An arginine on a helix of the target, the purine-binding chemotaxis protein CheW from Sphingomonas, placed a positive charge beside a largely nonpolar patch of strands. A helical minibinder of 79 residues was modelled against this site.

Target sequence: MSELFLVAEVAGQSIAVASRSVESVVDLGEVTPTPLAARHVLGLATLRSRIVTVIDTAGTLTGTPSTGRPRRAIVSAIEGHHYAFVVDALDDVAMFAAQPLESGVALAGAWAGATSGLVEQGGTSALVVDLSALVPGIQGSRVN

Starting binder sequence: NNELAEIFKKFLEYLEKGLRRLKKESEEEKDEIEKLNIKLFILHFMEDFIDFFKEYKDDPEMQELKKEFEKLQEEYLNQ

Predicted starting complex, target first:
């Protein structure tokens, strides 16, 4: 069964995010650091009069905080809150038939908890990532 | 119900025309982030209607309308 995915790049890896979990995509402006923020939370940003929590997606997945200026992000509403997940690149929306990960496929660390499948088409290969798994303190999250 | 199918057919004609106009406006947009946001909006809208028609799987007219929307979605994705 084919579904719509937004394809993006994070930490050198192509990812696919279910289109229905994406509210919008943005070119982030200024991010206000938040004192005592949870690990991998970069701070807050204002998007069209809405406050969003900015997540260091690559830092969450690799365990090493990102050092660059966040520029591009995927905006998603999760459990009544809006988050901006920083990505290295935004590609396009396309139709894929997602495949489950086979038993024995080894994914490193936080990738294992956030990845639900794989999409492949025309030389494109991307891990299907559940954005809610990247939010600290969300039930079912594999990050702290 | 034939009445329901006729109402949706007329509604879908208006929506198809509106979606084609939005598609043309998206093609004219130079901001790549905004182009992607317009594409997401259009695709989400089409998905909602396709999902709605699945509730009428035993209604041949509603299933034909579903196919028309799936065709429009596919045409949009292939541009």
């Amino acid at each position: 069964m084919s579904e719509l995915f937004l394809v993006a790049e994070v930490a050198g890896q192509s990812i696919a995010v279910a289109s229905r979990s994406v509210e919008s995509v943005v070119d982030l402006g200024e991010v206000t650091p938040t004192p005592l923020a949870a690990r991998h939370v970069l701070g807050l940003a204002t998007l069209r009069s809405r406050i969003v929590t900015v997540i260091d997606t690559a830092g969450t997945l690799t365990g090493t905080p990102s050092t660059g200026r966040p520029r591009r992000a995927i905006v998603s509403a999760i459990e009544g809150h809006h988050y901006a997940f920083v990505v290295d690149a935004l590609d396009d929306v396309a139709m894929f038939a997602a495949q489950p990960l086979e038993s024995g496929v080894a994914l490193a660390g936080a990738w294992a908890g956030a990845t639900s499948g794989l999409v492949e088409q025309g030389g494109t290969s991307a891990l299907v990532v559940d954005l809610s798994a990247l939010v600290p303190g969300i039930q079912g999250s594999r990050v702290n | 119900n034939n009445e329901l199918a006729e109402i949706f057919k007329k509604f879908l004609e208006y929506l198809e025309k509106g979606l084609r106009r939005l598609k043309k406006e998206s093609e004219e947009e130079k901001d790549e982030i905004e182009k992607l946001n317009i594409k997401l909006f259009i695709l989400h809208f089409m998905e909602d209607f396709i999902d709605f028609f699945k509730e009428y799987k035993d209604d041949p007219e509603m299933q034909e309308l579903k196919k028309e929307f799936e065709k429009l979605q596919e045409e949009y994705l292939n541009q």

Binder helix 2 formed most of the starting interface, with its E47, D48 and D51 paired to that arginine, R20. Each round applied script-chosen substitutions to the parent sequence, the best binder up to that point. All structures and effects are model predictions, untested by experiment.

## Round 1

The I33->F/E47->H/D48->N variant seemed, by prediction, to bind less strongly than the parent sequence. The larger F33 reached target D27 and L90, but binder positions 47, 48 and 51 all lost their salt bridges to target R20. Losing all three together may have outweighed the added packing.

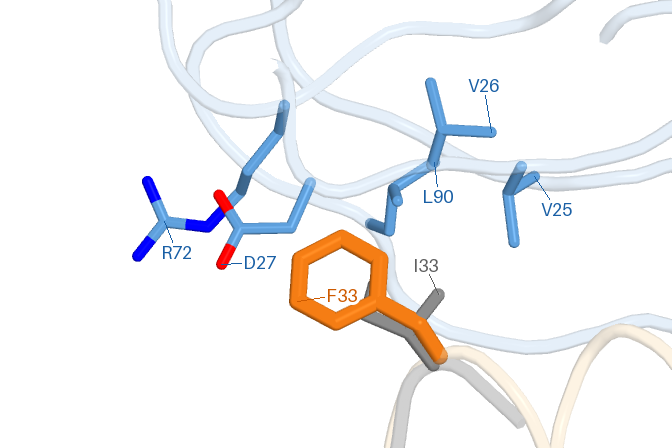
I33->F (old side chain gray, new orange) with target V25, V26, D27, R72 and L90 (blue). These views use one predicted model apiece and draw its polar contacts as dashes; the text counts only contacts that most of the models share.

## Round 2

With N37->T/L40->I/E47->F/L77->W in place, predicted binding was far weaker than for the parent sequence. The binder could not be placed reliably. Its N37 had hydrogen-bonded to the backbone of target V25, a bond that the shorter threonine may struggle to make.

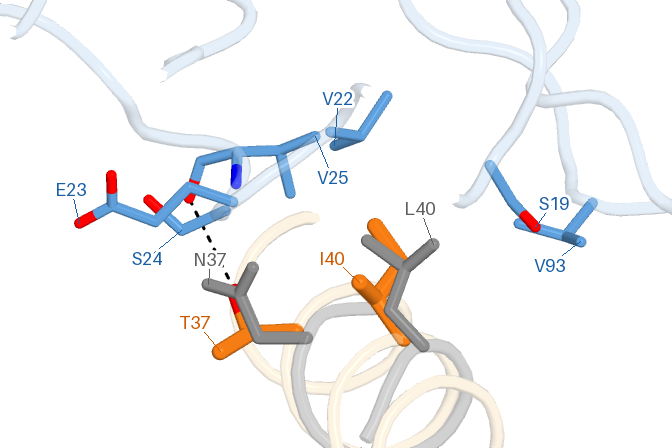
L40->I/N37->T with target V22, S24, V25 and V93.

## Round 3

Benchmarked against the parent sequence, I42->G/I50->L/E70->L ranked higher for predicted binding and was carried forward. None of these positions in helices 2 and 3 touched the target steadily, before or after. Binder H44 gained a hydrogen bond to the backbone of target V22, and binder E47 one to target S19, suggesting an indirect adjustment of fit.

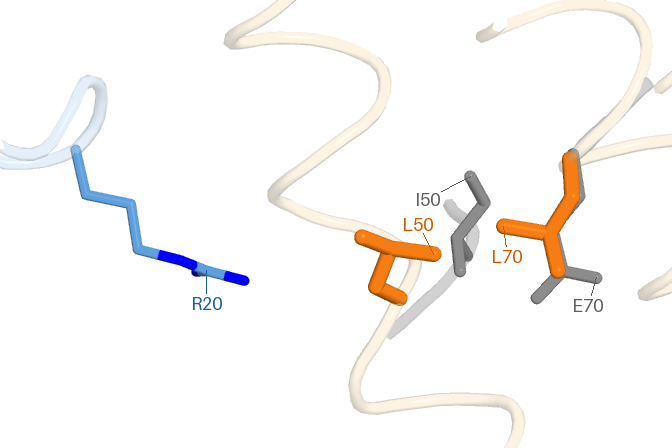
I50->L/E70->L with target R20.

## Round 4

Swapping in L36->D/L40->Y/L43->Q/Q73->M was predicted to leave a far weaker binder than the parent sequence. No dependable complex emerged. The three leucines had covered target L4, L6, V25 and V93, a nonpolar surface probably ill suited to aspartate or glutamine.

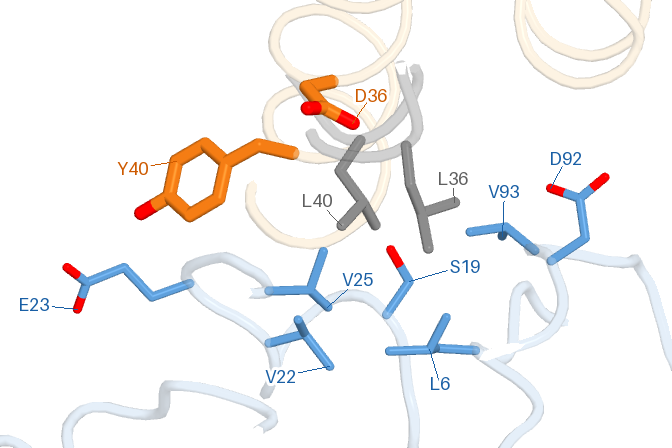
L40->Y/L36->D laid onto the parent pose, with target L6, V25, D92 and V93.

## Round 5

The binder with I33->Q/N37->Y/L50->W/L77->I was expected to bind far less avidly than the parent sequence. Its position on the target was uncertain. Binder I33 had rested against target V25, V26 and R72, so glutamine may have weakened that packing while tyrosine disrupted the nearby backbone bond from N37.

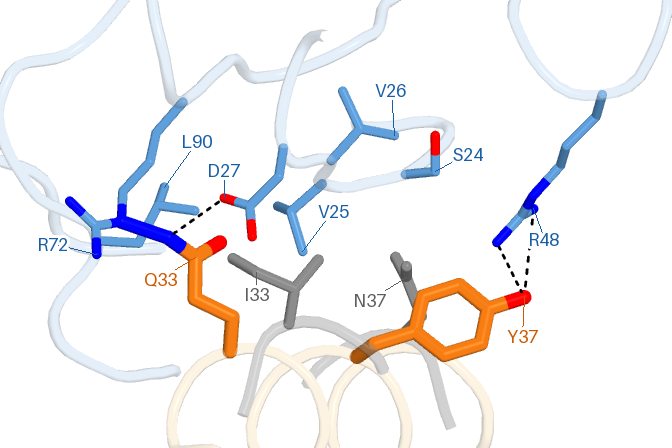
I33->Q/N37->Y with target S24, V25, V26 and R72.

## Round 6

The modelled E27->K/E47->Q/L50->I/D59->E variant appeared to bind less strongly than the parent sequence. Of these positions, only 47 contacted the target, and its glutamine kept packing against R20 but lost the L4 contact and the hydrogen bonds to S19 and R20. Binder K54 also came close to target R20, possibly adding repulsion.

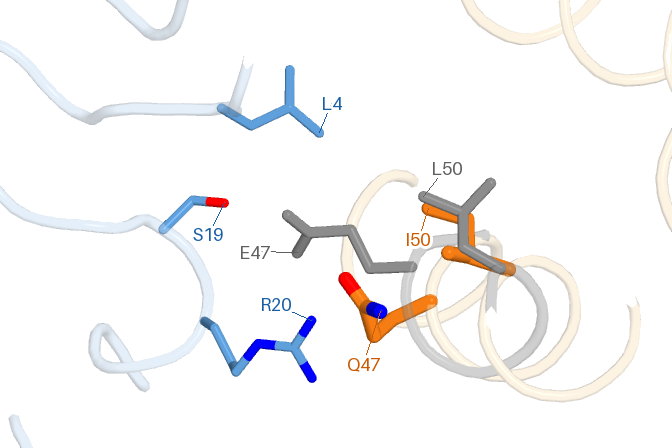
E47->Q/L50->I with target L4, S19 and R20.

## Round 7

With I33->M/L43->I/D51->E/L77->F, computed binding fell far below that of the parent sequence. Binder M33 traded target R72 for D27 and L90, while I43 kept the leucine's partners and E51 made no steady contact. On binder helix 3, F77 lost target V93 and M95. Binder L40 also left V93, so poorer coverage of this patch may have contributed.

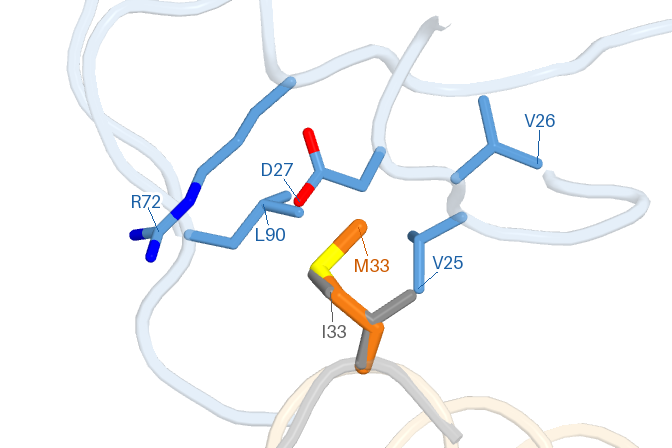
I33->M with target V25, V26, D27, R72 and L90.

## Round 8

Against the parent sequence, I33->W/N37->W/L43->D/H44->N ranked far lower for predicted binding. The model found no convincing arrangement. Two tryptophans may have crowded the strand around target V25, and aspartate put a charge where binder L43 had met target L4 and V93.

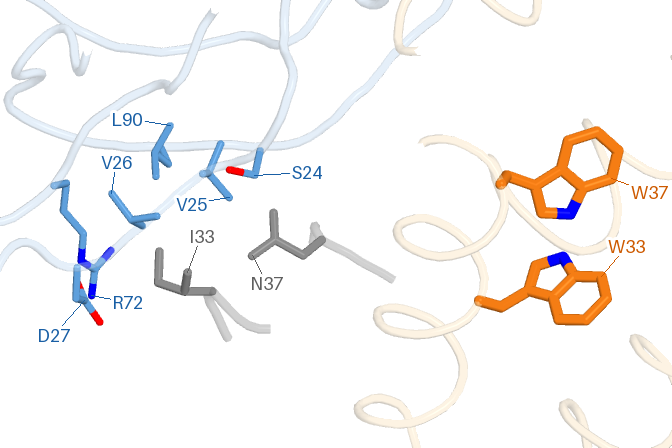
I33->W/N37->W laid onto the parent pose, with target V25, V26, D27 and R72.

## Round 9

Introducing L36->V/N37->R/L40->G/L50->F gave a far weaker predicted binder than the parent sequence. Its contacts could not be assigned with confidence. Shrinking binder L36 and L40 presumably removed packing against target L6, V25 and V93, although the hydrogen-bonding N37 was replaced as well.

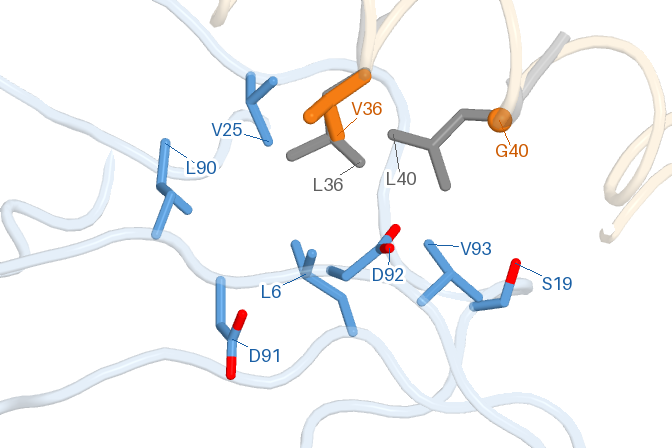
L36->V/L40->G laid onto the parent pose, with target L6, V25 and V93.

## Round 10

The binder carrying I33->W/L40->F/E47->W/Q73->V was predicted to bind much less avidly than the parent sequence. It adopted no reliable pose. Three aromatic rings on the binding face, opposite target V25, V93 and L4, may have been too bulky for helix 2 to lie close.

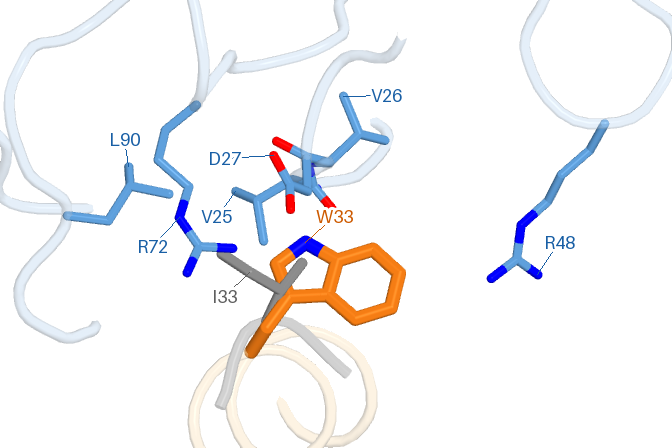
I33->W with target V25, V26, D27 and R72.

## Round 11

The L40->I/L43->M/E47->Q/Y56->H variant seemed, in the model, to bind more strongly than the parent sequence, and replaced it. Binder I40 shifted from target V93 to V22, S24 and V25, while the long, flexible M43 kept target L4 and V93 and added F5 and S19. Binder Q47 hydrogen-bonded to the backbone of target L4, and H56 made no steady contact. I40 and Q47 had each appeared in a losing variant, so their value may depend on their neighbours.

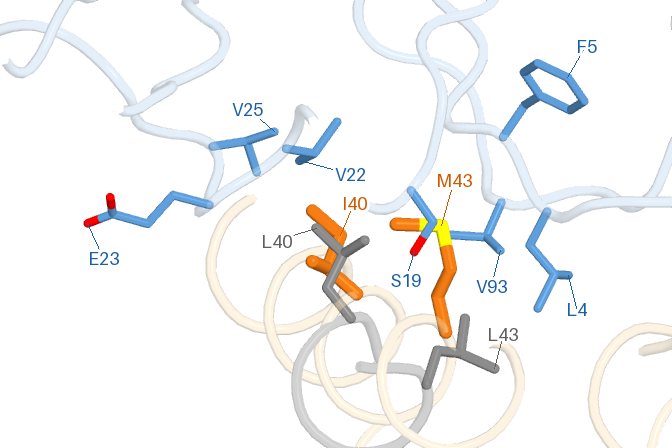
L40->I/L43->M with target L4, F5, S19, V22, V25 and V93.

## Round 12

With E34->A/N37->D/H44->N/L77->S in place, modelled binding was much weaker than for the parent sequence. Binder D37 and N44 preserved the backbone hydrogen bonds, and D37 took over from E34 in pairing with target R48. Lost packing offered a likelier explanation, as binder S77 no longer met target L4, I40 left target S24, and M43 left target F5 and S19.

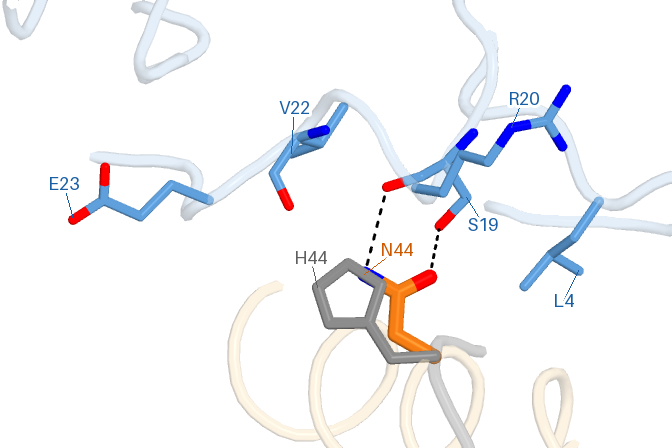
H44->N with target S19, R20, V22 and E23.

## Round 13

Compared with the parent sequence, M43->I/Q47->N/L50->M/D51->S ranked far lower for computed binding. Binder I43 lost target F5 and S19, and N47 lost the backbone bond to target L4, suggesting that both side chains were too short. Binder positions 46 and 50 also left L4, and S51 could not keep the salt bridge to target R20.

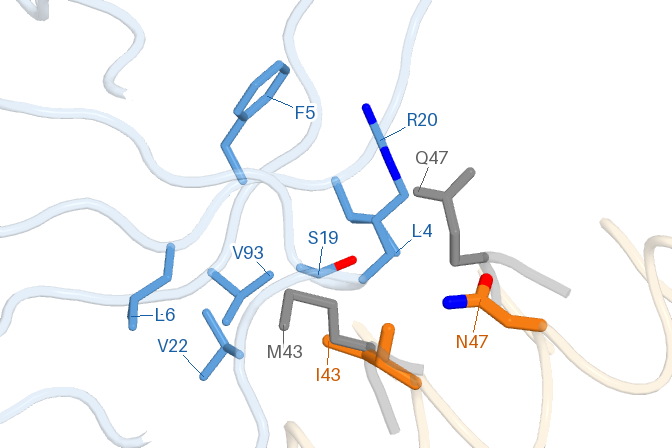
M43->I/Q47->N with target L4, F5, S19, R20 and V93.

## Round 14

Swapping in E6->Q/I33->T/K54->Q/Q73->M left a binder predicted to be about as good as the parent sequence, which was retained. Binder T33 still packed against target V25 and V26 and added a hydrogen bond to D27, while binder M73 settled against target L4 and M95. These gains may have offset the lost salt bridge between binder K54 and target E3.

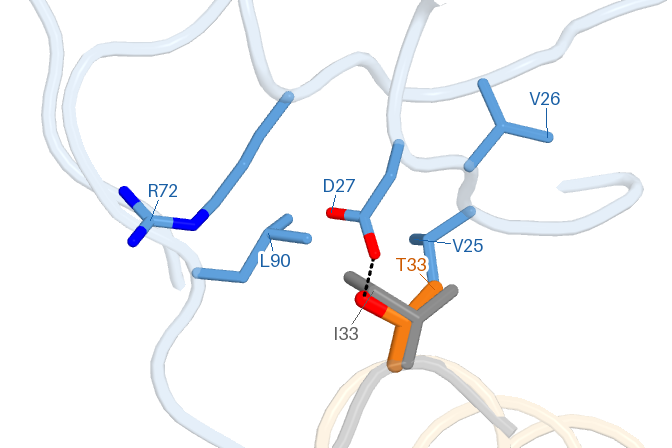
I33->T with target V25, V26 and D27.

## Round 15

The binder with N37->L/M43->Q/H44->Y was expected to bind far less avidly than the parent sequence. No trustworthy placement was found. Binder N37 and H44 had bonded to the target backbone at V25, S19 and V22. A leucine side chain cannot form such bonds, tyrosine may not have fitted, and glutamine probably suited target L4 and V93 poorly.

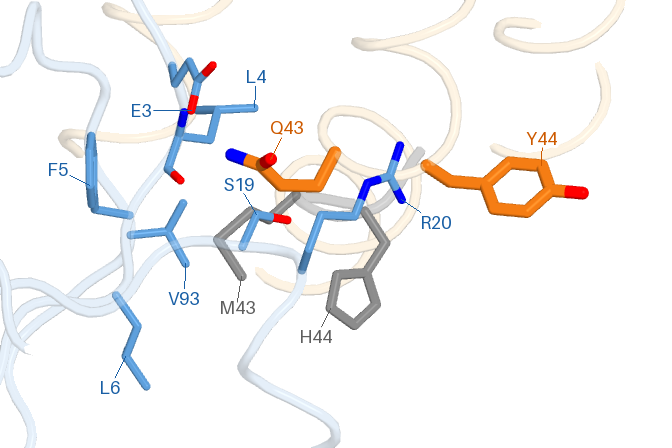
H44->Y/M43->Q laid onto the parent pose, with target L4, F5, S19 and V93.

## Round 16

The L36->F/Q47->S/D48->Q/L77->W variant appeared, by prediction, to bind much less strongly than the parent sequence. Binder F36 traded target V25 for D91, the short S47 lost the backbone bond to target L4, and Q48 lost the salt bridge to target R20. Binder M46 and L50 also left L4. New contacts from W77 to target V93 and M95 apparently did not compensate.

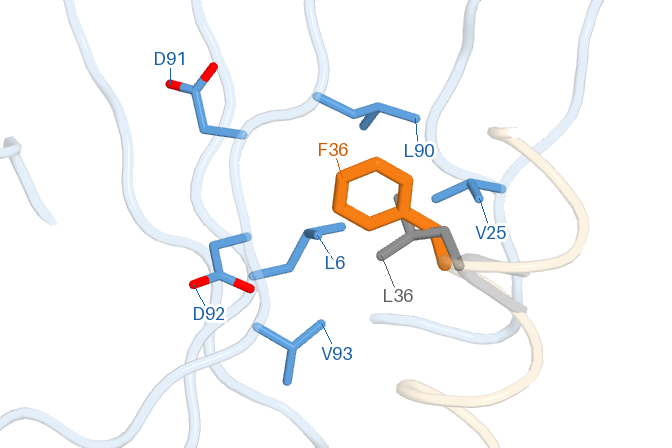
L36->F with target L6, V25, L90, D91 and D92.

## Round 17

With E32->S/D48->A/K54->Q/E74->N in place, predicted binding was stronger than for the parent sequence, and the variant was kept. Binder A48 and Q54 gave up salt bridges to target R20 and E3, while S32 only grazed target R72 and N74 made no steady contact. Binder Q47 gained a hydrogen bond to target S19, and binder L70 and L77 reached target M95 and V93, respectively. The substituted residues' own contacts did not explain the gain, which may have been indirect.

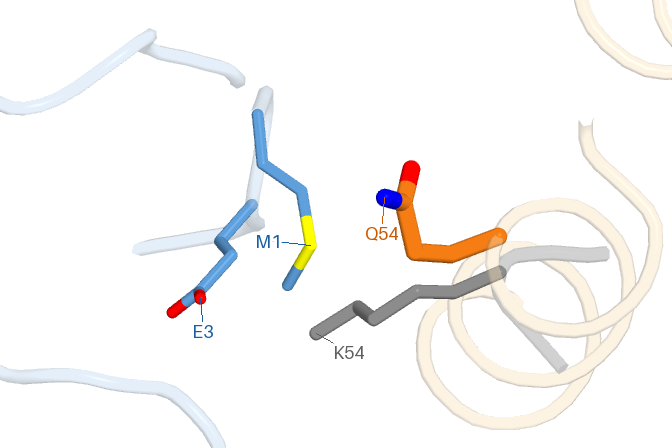
K54->Q with target M1 and E3.

## Final design and target preferences

The round 17 design was the best overall and ranked far above the start for predicted binding. It combined the substitutions of rounds 3, 11 and 17, and its interface was modelled with confidence.

Final binder sequence: NNELAEIFKKFLEYLEKGLRRLKKESEEEKDSIEKLNIKIFGMHFMQAFLDFFQEHKDDPEMQELKKEFLKLQNEYLNQ

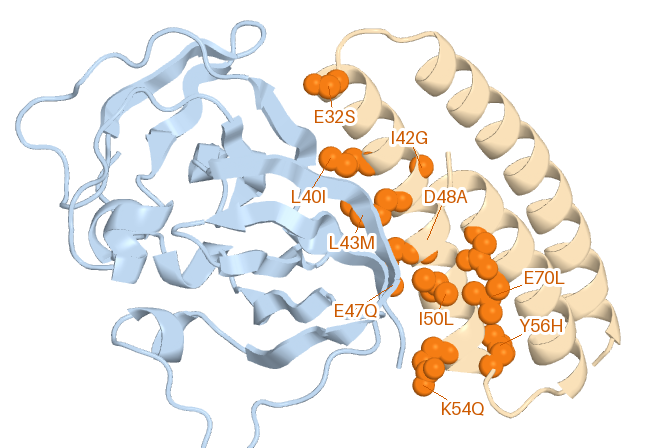
The final complex, with the target pale blue, the binder pale orange and side chains that differ from the start as orange spheres.

Because substitutions came in groups, preferences at single positions remained inferences. The predictions favored a nonpolar, non-aromatic face on binder helix 2, with I33, L36 and I40 around target V25, and M43 spanning target L4 and V93. Threonine was tolerated at position 33. Binder M46, L50, L70 and L77 extended the coverage of target L4, V93 and M95.

They also favored polar side chains able to reach the target backbone: binder N37 to V25, H44 to S19 and V22, and Q47 to L4. Binder K39 and D51 retained salt bridges to target D92 and R20, whereas the charges at binder positions 47, 48 and 54 appeared dispensable.

The predictions argued against aromatic residues at binder positions 33, 36 and 40, glutamine, aspartate or isoleucine at 43, and short side chains at 47. Every variant that replaced binder L36, N37, H44, D51 or L77 was predicted to bind far more weakly.